The binding effects described here come from computation, structures and outcomes alike; nothing has been measured in a laboratory. The target is the C-terminal domain of the RNA polymerase alpha chain from Pedobacter, and the binder is an antibody Fv, numbered sequentially along each chain as shown.

Target sequence: MEKEDILDIPIEKLGFSSNFRRACDTMNVSTLNDITSVLPEQLINKKGFSYSWLGELSAYLDKKGLLHLLQRP

Starting design, the first baseline: VH: EVQLVESGGGLVQPGRSLRLSCAASGFYLLLNSMHWVRQVPGKGLEWVSGISAFDGNTGYVKSVKGRFTISRDNAKNSLYLQMNSLRAEDTALYYCVKTLNYGDFGFYRQSWGQGTLVTVSS VL: DIQMTQSPSTLSASVGDRVTITCRASQSISNKLAWYQQKPGKAPKFLIYKASKLERGTPSRFSGSGDGTEFSLTISSLQPDDFATYYCLEYLNFPYTFGQGTKVEIK

A model of the two together, with the target as the first chain:
Amino acid sequence: MEKEDILDIPIEKLGFSSNFRRACDTMNVSTLNDITSVLPEQLINKKGFSYSWLGELSAYLDKKGLLHLLQRP
Amino acid sequence: EVQLVESGGGLVQPGRSLRLSCAASGFYLLLNSMHWVRQVPGKGLEWVSGISAFDGNTGYVKSVKGRFTISRDNAKNSLYLQMNSLRAEDTALYYCVKTLNYGDFGFYRQSWGQGTLVTVSS
Amino acid sequence: DIQMTQSPSTLSASVGDRVTITCRASQSISNKLAWYQQKPGKAPKFLIYKASKLERGTPSRFSGSGDGTEFSLTISSLQPDDFATYYCLEYLNFPYTFGQGTKVEIK
């Protein structure tokens, strides 16, 4: 599986915690691409956003070599 | 690539003020914890001040609290340190530092600038 | 505020030696302990976070251990590039506190 291919896989299939998945539902995001394609200001203002959610996301992306998709302008 | 460029250092007399700036690129300040760390030449490191990602909670080392103010401008992707009532013991090289800090998930992917020298002398 | 006591202040060693540096916190900091390496005239290099997790690019001869109040950094086989000053940092909550540093010198 190519690294970028995981960006369009439904989040529920990627092995995140149940709390992470529930937060994603509240934030109305279904894939990693839904998350990495929006500006940080929009992301932090979504209902369901938290330090814990961002931390789990960041650790996952870092492990996959994709953290730059979140952190680069 | 991540870059941090400090500026605003210089020679000033005790009691005066300076404002340090850190221009950031290659990452969003809003998503990172930002810090000022200082070092007297030939001496150890001292954490001075920090500002947390998005909620912007700040902290200061005891010796500067009430005199220094950390702030950020997310639109300009820049970090600042306003230093008032400067003392000789504030003389140091001041580093801008960014890190991911999301509790149990991280304190990593840290970057340091090259520093800006502040000399407080009569 | 949390006090960090780092020891020894100076350590003389030869290439190939196993080197251990310790940090002690005045109260529990859980695993919120980082290690840095610094060479003269350069910014510190971030090595380890969460007491034992290597930052990307940290050589595998470096390892960290500890939890609570007692922590150590070990270099399993000292290399010429490892002669430097090492600092620990507690980052439990603001304000953060560095240890005083340990200078690792050639014997």
């Amino acid at each position: 599986m190519e690294k970028e291919d995981i960006l369009d896989i439904p989040i529920e299939k990627l092995g995140f915690s149940s709390n992470f998945r529930r937060a994603c539902d509240t934030m109305n995001v279904s894939t990693l691409n839904d998350i990495t394609s929006v500006l940080p200001e929009q992301l932090i203002n979504k209902k369901g956003f938290s330090y814990s959610w961002l931390g789990e996301l960041s650790a996952y992306l870092d492990k996959k070599g994709l953290l730059h998709l979140l952190q680069r302008p | 690539e991540v870059q941090l460029v400090e500026s605003g250092g210089g020679l000033v007399q005790p009691g005066r003020s300076l404002r340090l700036s850190c221009a950031a690129s290659g990452f969003y300040l809003l998503l990172n914890s930002m810090h000022w760390v200082r070092q007297v030449p030939g001496k150890g490191l001292e954490w001075v001040s920090g500002i947390s990602a998005f909620d912007g909670n700040t902290g200061y080392v005891k010796s500067v609290k009430g005199r220094f103010t950390i702030s950020r401008d997310n639109a300009k992707n820049s970090l600042y340190l306003q230093m008032n009532s400067l003392r000789a013991e504030d003389t140091a090289l001041y580093y801008c530092v960014k890190t991911l800090n999301y509790g149990d998930f991280g304190f990593y992917r840290q970057s340091w600038g090259q520093g800006t020298l502040v000399t407080v002398s009569s | 505020d949390i006090q960090m006591t780092q020891s020894p202040s100076t350590l003389s060693a030869s290439v190939g030696d196993r080197v251990t540096i310790t940090c002690r916190a005045s109260q529990s900091i859980s695993n919120k302990l980082a290690w840095y390496q610094q060479k003269p005239g350069k910014a510190p290099k971030f090595l380890i976070y969460k007491a034992s997790k290597l930052e990307r690019g940290t050589p595998s001869r470096f390892s960290g251990s500890g939890d609570g109040t007692e922590f150590s950094l070990t270099i399993s086989s000292l290399q010429p590039d490892d002669f430097a000053t090492y600092y620990c940092l507690e980052y439990l909550n603001f304000p953060y506190t560095f240890g005083q540093g340990t200078k690792v010198e050639i014997k």

## Trial 1: N32, F105 and R109 in VH

What happens when three VH loop residues change together: N32->I in CDR-H1, and F105->L and R109->P in CDR-H3? A polar side chain becomes greasy, an aromatic ring becomes a branched chain, and a positive charge gives way to rigid proline.

Result: Predicted affinity decreases greatly, and the baseline stays. In the baseline, N32 hydrogen-bonds to target Q71, F105 packs against target S52, G55 and E56, and R109 forms a salt bridge with target D62 while touching L67. The variant has no reliable modelled pose, so its new contacts can't be read. Losing the charge opposite D62 may contribute, but the three substitutions are not separated.

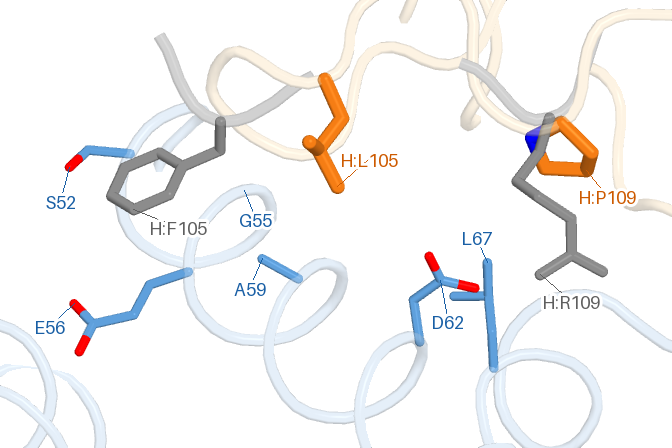
F105->L and R109->P in VH, laid onto the earlier design's pose, with old side chains gray, new ones orange and target residues S52, G55, E56, A59, D62 and L67 blue. These views use one predicted model apiece and draw its polar contacts as dashes; a bond that most other predictions lack is treated as absent in the text.

## Trial 2: G26, Y28 and F54 in VH

Can the first two VH loops take G26->N and Y28->M in CDR-H1 together with F54->A in CDR-H2? Two aromatic rings disappear, and a glycine gains a polar side chain.

Result: The variant is a far poorer predicted binder, so the baseline is kept. Y28 starts out packed on target P40, Q71, R72 and P73, with a backbone-to-backbone hydrogen bond to Q71. F54 covers target I44, F49, Y51 and L54, while G26 only grazes the target. No trustworthy pose emerges for the variant. Alanine offers much less nonpolar surface than phenylalanine, which may be part of the loss.

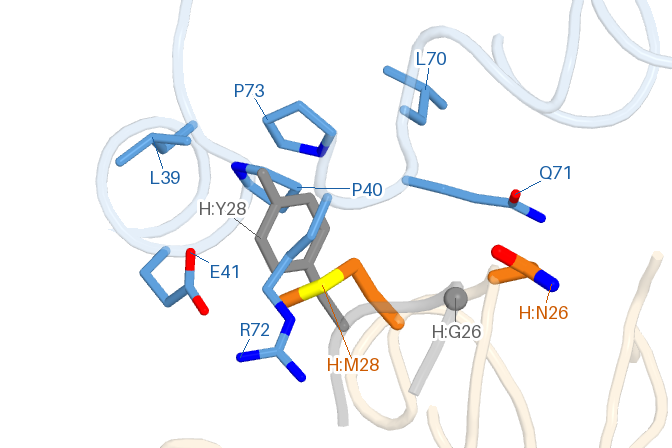
Y28->M and G26->N in VH, near target residues L39, P40, E41, L70, Q71, R72 and P73.

## Trial 3: F54 and Y102 in VH, R56 in VL

Does the interface accept F54->L in CDR-H2, Y102->W in CDR-H3 and, on the light chain, R56->N in CDR-L2? The first two stay hydrophobic or aromatic; the third removes a positive charge.

Result: There is a large predicted loss, and the baseline does not move. Before the change, VH F54 packs on target I44, F49, Y51 and L54, and VH Y102 on target Y51, L54, G55 and S58. VL R56 pairs with target D62 through a salt bridge and a hydrogen bond to its backbone. With the variant's pose uncertain, blame can't be assigned; tryptophan's extra bulk is one possible problem.

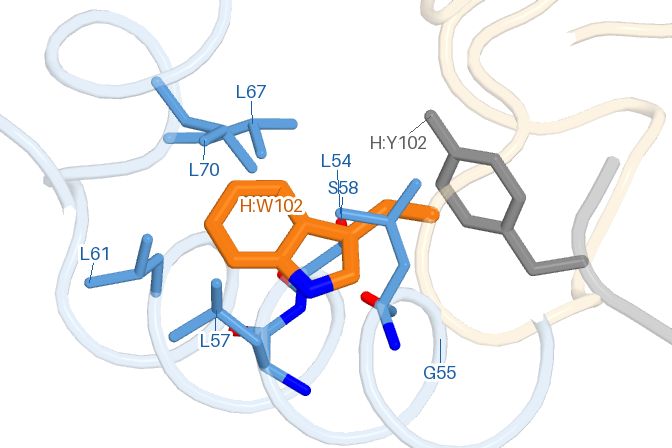
Y102->W in VH, laid onto the earlier design's pose, near target residues L54, G55, L57, S58, L61, L67 and L70.

## Trial 4: N32, A53 and Y108 in VH

What if one residue changes in each VH loop: N32->Q in CDR-H1, A53->P in CDR-H2 and Y108->F in CDR-H3? The first lengthens an amide side chain, the second adds proline, and the third drops a hydroxyl.

Result: The variant scores far below the baseline in the prediction and is not carried forward. N32 had hydrogen-bonded to target Q71, A53 had used its backbone to hydrogen-bond to target Y51, and Y108 had packed on target D62. None of these can be followed into the variant, whose placement is unreliable. Proline has no backbone N-H and is rigid, so A53->P is a plausible contributor, though not an isolated one.

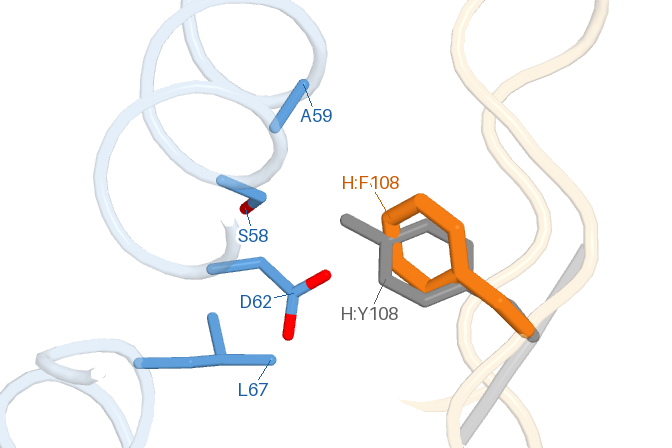
Y108->F in VH, near target residues S58, A59, D62 and L67.

## Trial 5: G26 and L31 in VH

Would larger aromatic side chains help CDR-H1, with G26->Y and L31->F?

Result: The modelled interaction gets much weaker, and the baseline stands. L31 sits against target P40, L70 and Q71 in the baseline, whereas G26 makes only marginal contact. The variant again lacks a dependable pose. Both substitutions add considerable bulk, which this closely packed loop may not accommodate, but the trial can't say which one matters more.

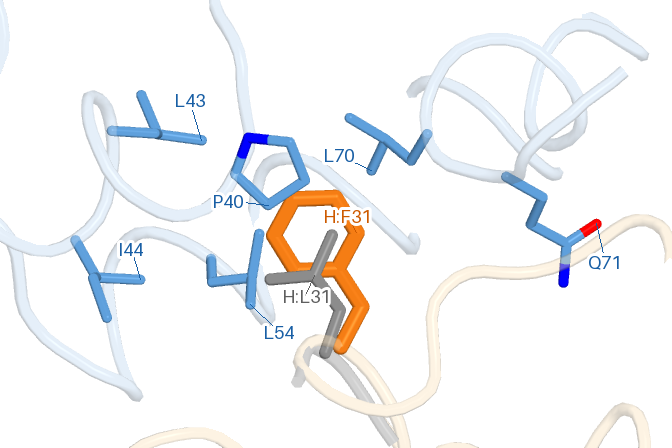
L31->F in VH, near target residues P40, L43, I44, L54, L70 and Q71.

## Trial 6: G103 and F105 in VH

How does CDR-H3 respond to G103->D and F105->Y? One substitution introduces a negative charge, and the other adds a hydroxyl to an aromatic ring.

Result: The variant is a better predicted binder and becomes the baseline. D103 now packs on target Y51, where G103 had no steady contact. Y105 keeps the packing of F105 on target S52, G55 and E56. Elsewhere, VH D55 loses its hydrogen bond to Y51. Tyrosine probably suits this partly polar patch by keeping the ring while adding polarity, but the two substitutions share the credit.

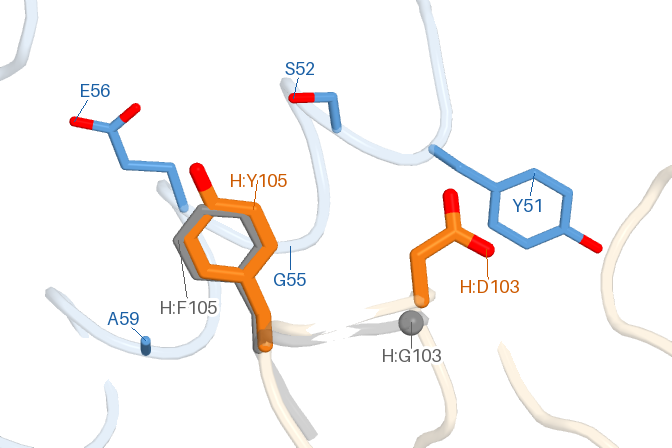
F105->Y and G103->D in VH, near target residues Y51, S52, G55, E56 and A59.

## Trial 7: S33 in VH

Can CDR-H1 carry a negative charge at S33->D, tested alone?

Result: Predicted affinity falls sharply, and the baseline is unchanged. S33 makes no steady contact with the target, and the variant has no pose clear enough to inspect. The contacts therefore don't explain the loss. Since this is the only substitution, the penalty does belong to it; the new charge may disturb the loop itself.

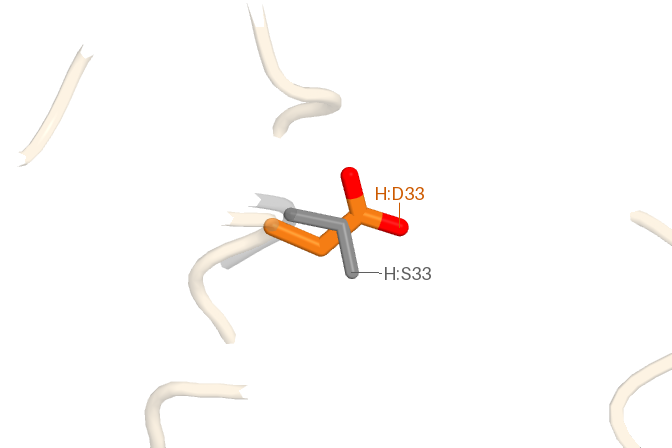
S33->D in VH, with no target residue close enough to be drawn.

## Trial 8: N101 and Y102 in VH

What do N101->M and Y102->S do to CDR-H3? A polar residue becomes greasy, and its aromatic neighbor shrinks to a small polar one.

Result: A severe predicted loss follows, leaving the baseline in place. In this baseline, Y102 packs on target Y51, L54, G55 and S58 and hydrogen-bonds to target Q71; N101 merely skims Y51. The variant's pose is too uncertain to compare. Serine can't replace the broad surface of a tyrosine ring, a likely factor, although N101->M changed at the same time.

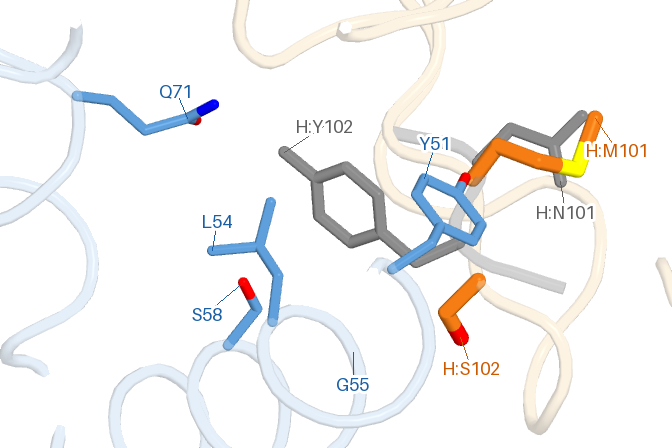
Y102->S and N101->M in VH, near target residues Y51, L54, G55, S58 and Q71.

## Trial 9: F27 and Y28 in VH, R56 in VL

Is there room to alter F27->L and Y28->F in CDR-H1 of VH along with R56->P in CDR-L2 of VL?

Result: The variant scores far below the baseline in the prediction, so nothing is carried forward. VH Y28 had packed on target P40, Q71, R72 and P73 and shared a backbone-to-backbone hydrogen bond with Q71. VL R56 had bonded to D62 by charge and by a hydrogen bond to its backbone; VH F27 had little contact. No firm pose shows what replaces them. Proline can't supply arginine's charge, but the cause remains shared.

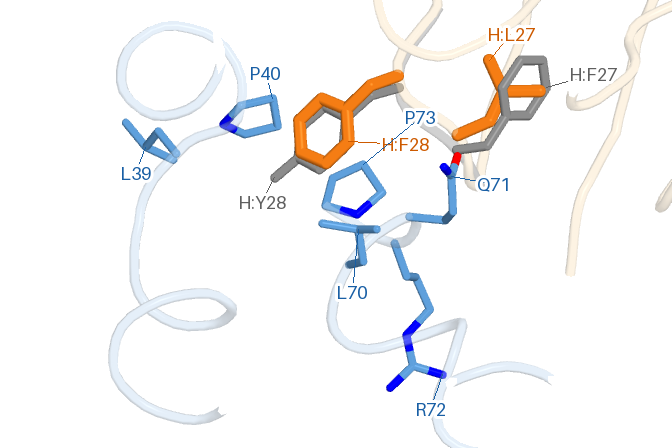
Y28->F and F27->L in VH, laid onto the earlier design's pose, near target residues L39, P40, L70, Q71, R72 and P73.

## Trial 10: Q110 in VH

What does a negative charge do near the end of CDR-H3, with Q110->E as the only substitution?

Result: Predicted affinity drops by a large margin, and the baseline remains. Neither Q110 nor E110 steadily touches the target, yet contacts shift elsewhere in VH. Y105 gains a hydrogen bond to the backbone of target S52, and F107 gains packing on S58 and D62. Against that, Y102 loses its packing on Y51 and its hydrogen bond to Q71, and Y108 loses D62. This mixed exchange doesn't fully account for so large a fall.

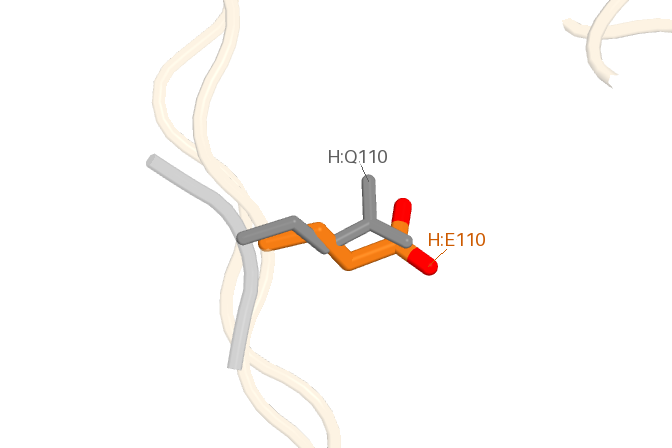
Q110->E in VH on the trial 6 design, with no target residue near enough to be drawn.

## Trial 11: R56 in VL

How much does the light chain's charge matter when R56->N is made alone in CDR-L2?

Result: Predicted affinity is essentially unchanged, and the baseline is retained. R56 loses both its salt bridge with target D62 and its hydrogen bond to that residue's backbone, while N56 makes no steady contact. The visible loss thus has no matching predicted cost. Perhaps this charge pair adds little in the present context.

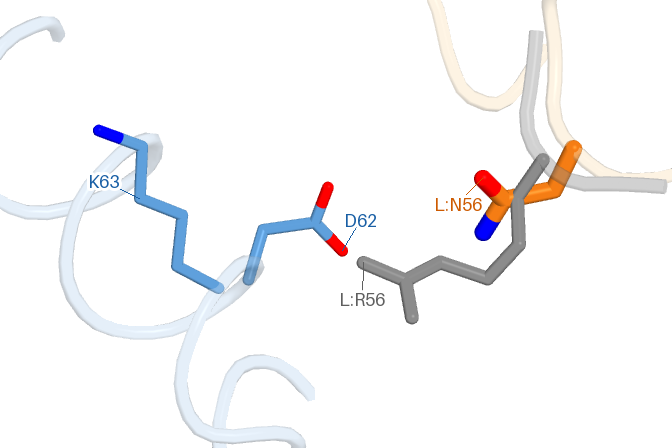
R56->N in VL, near target residues D62 and K63.

## Trial 12: F54, F107 and Y108 in VH

Can hydrophobic side chains be reshaped across two loops, with F54->V in CDR-H2 and F107->L and Y108->W in CDR-H3?

Result: The variant scores above the baseline in the prediction and replaces it. V54 keeps packing on target Y51 but gives up I44, F49 and L54. L107 gains packing on S58 and D62, where F107 had no steady contact. W108 loses Y108's packing on D62 and hydrogen bond to the backbone of A59. Elsewhere, Y102 loses its hydrogen bond to Q71, and Y105 its packing on S52. The new leucine contacts may help offset these losses, but no single substitution earns the credit.

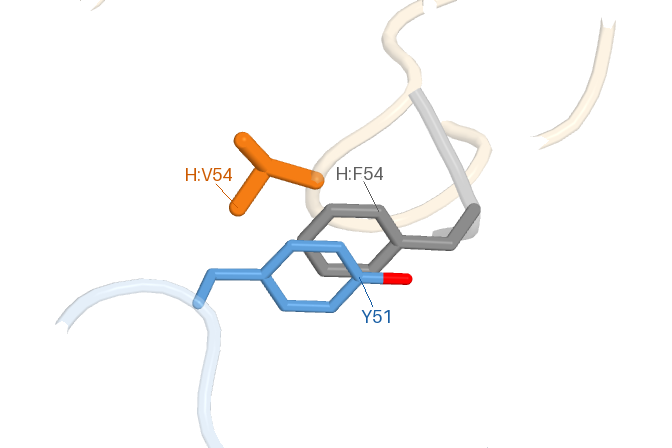
F54->V in VH, with the old binder laid onto the new pose, near target residue Y51.

## Trial 13: L30 and Y102 in VH

Does the new baseline accept L30->F in CDR-H1 and Y102->I in CDR-H3?

Result: The variant is a much poorer predicted binder, and the baseline holds. F30 still packs on target P40, E41 and I44, just as L30 did. I102 touches only G55, whereas Y102 also reached L54 and S58. In addition, Y28 loses its backbone-to-backbone hydrogen bond with Q71, and L31 its contact with L70. Isoleucine's smaller, non-aromatic side chain may cover this surface less well, though L30->F is not cleared.

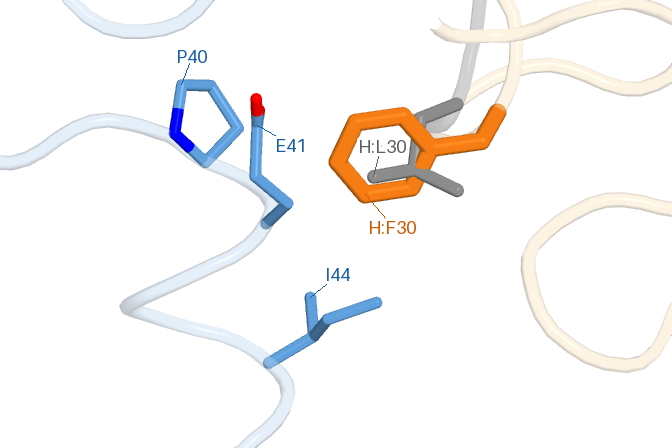
L30->F in VH, near target residues P40, E41 and I44.

## Trial 14: Q110 in VH, in the new baseline

What does Q110->E do now that V54, L107 and W108 surround it in the design?

Result: The modelled interaction gets stronger, and this variant becomes the baseline. Residue 110 still has no steady target contact; the one listed gain is VH L100 packing on target Q71. That is a thin explanation for the improvement. The same substitution brought a large predicted loss in trial 10, so its effect evidently depends on the rest of the design.

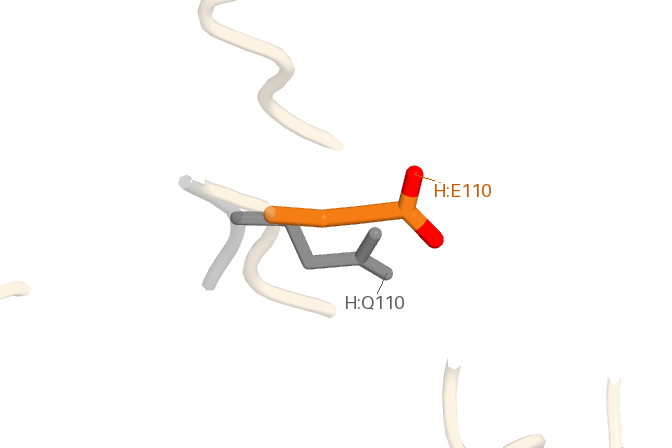
Q110->E in VH on the trial 12 design, with no target residue near enough to be drawn.

## Trial 15: F27, Y28 and L107 in VH

Can F27->Y and Y28->F in CDR-H1 be combined with L107->M in CDR-H3?

Result: There is a large predicted loss, and the baseline stays. Y27 gains packing on target Q71, but F28 keeps only P40 and R72, losing Q71, P73 and the backbone-to-backbone hydrogen bond. M107 holds S58 and D62, picks up A59 and loses L67. N32 also loses its hydrogen bond to Q71, and V54 its packing on I44 and F49. The broad loss of contacts fits the decline without identifying one culprit.

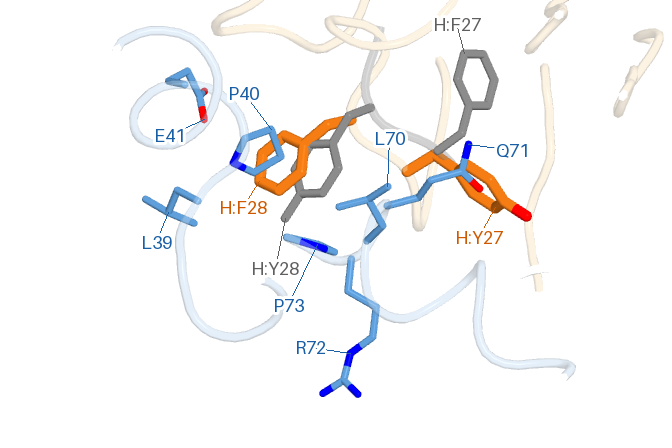
Y28->F and F27->Y in VH, near target residues L39, P40, E41, L70, Q71, R72 and P73.

## Trial 16: R109 in VH

Is a positive charge needed in CDR-H3, or will R109->Y serve?

Result: The variant is predicted to bind about as well as the baseline, which is kept. R109's salt bridge with target D62 gives way to a hydrogen bond from Y109 to D62, plus packing on D62 and L67. Polar and aromatic contact may compensate for the lost charge.

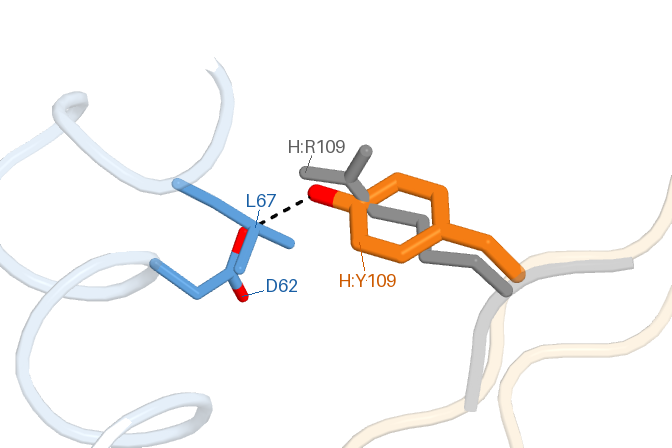
R109->Y in VH, near target residues D62 and L67.

## The best design

The trial 14 variant is the overall best, with predicted affinity far above that of the start. It carries six VH substitutions: F54->V, G103->D, F105->Y, F107->L, Y108->W and Q110->E.

Best design: VH: EVQLVESGGGLVQPGRSLRLSCAASGFYLLLNSMHWVRQVPGKGLEWVSGISAVDGNTGYVKSVKGRFTISRDNAKNSLYLQMNSLRAEDTALYYCVKTLNYDDYGLWRESWGQGTLVTVSS VL: DIQMTQSPSTLSASVGDRVTITCRASQSISNKLAWYQQKPGKAPKFLIYKASKLERGTPSRFSGSGDGTEFSLTISSLQPDDFATYYCLEYLNFPYTFGQGTKVEIK

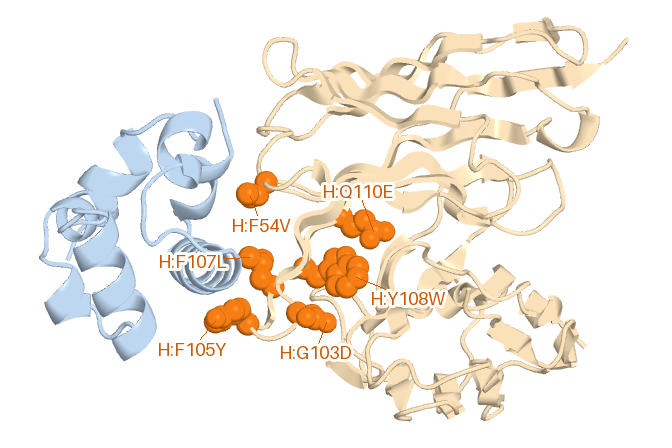
The whole final complex, with the target pale blue, the binder pale orange and the side chains that differ from the start shown as orange spheres.

## What this target wants from a binder

The predictions favor a VH-led interface. In CDR-H1, Y28, L30, L31 and N32 cover target P40, E41, I44, L70, Q71, R72 and P73. The favored pattern is aromatic at 28, leucine at 30 and 31, and asparagine at 32 to bond with Q71. Every substitution tried at these four positions sits in a losing group, so caution is sensible, but none is individually condemned. Aspartate at 33 is the clear thing to avoid: it loses heavily on its own.

In CDR-H2, valine at 54 belongs to the best design and packs on I44 and F49. Alanine and leucine there appear only in losing groups.

In CDR-H3, the predictions favor tyrosine at 102, against Y51, L54, G55 and S58, and tyrosine at 105, near S52, G55, E56 and A59. Leucine at 107 suits S58, D62 and L67. Position 109 should engage D62, and either arginine or tyrosine serves. The light chain's arginine at 56 looks dispensable, at least in the trial 6 design.

Finally, retest substitutions as the design changes. Glutamate at 110 is predicted to hurt in one context and help in another, without touching the target in either.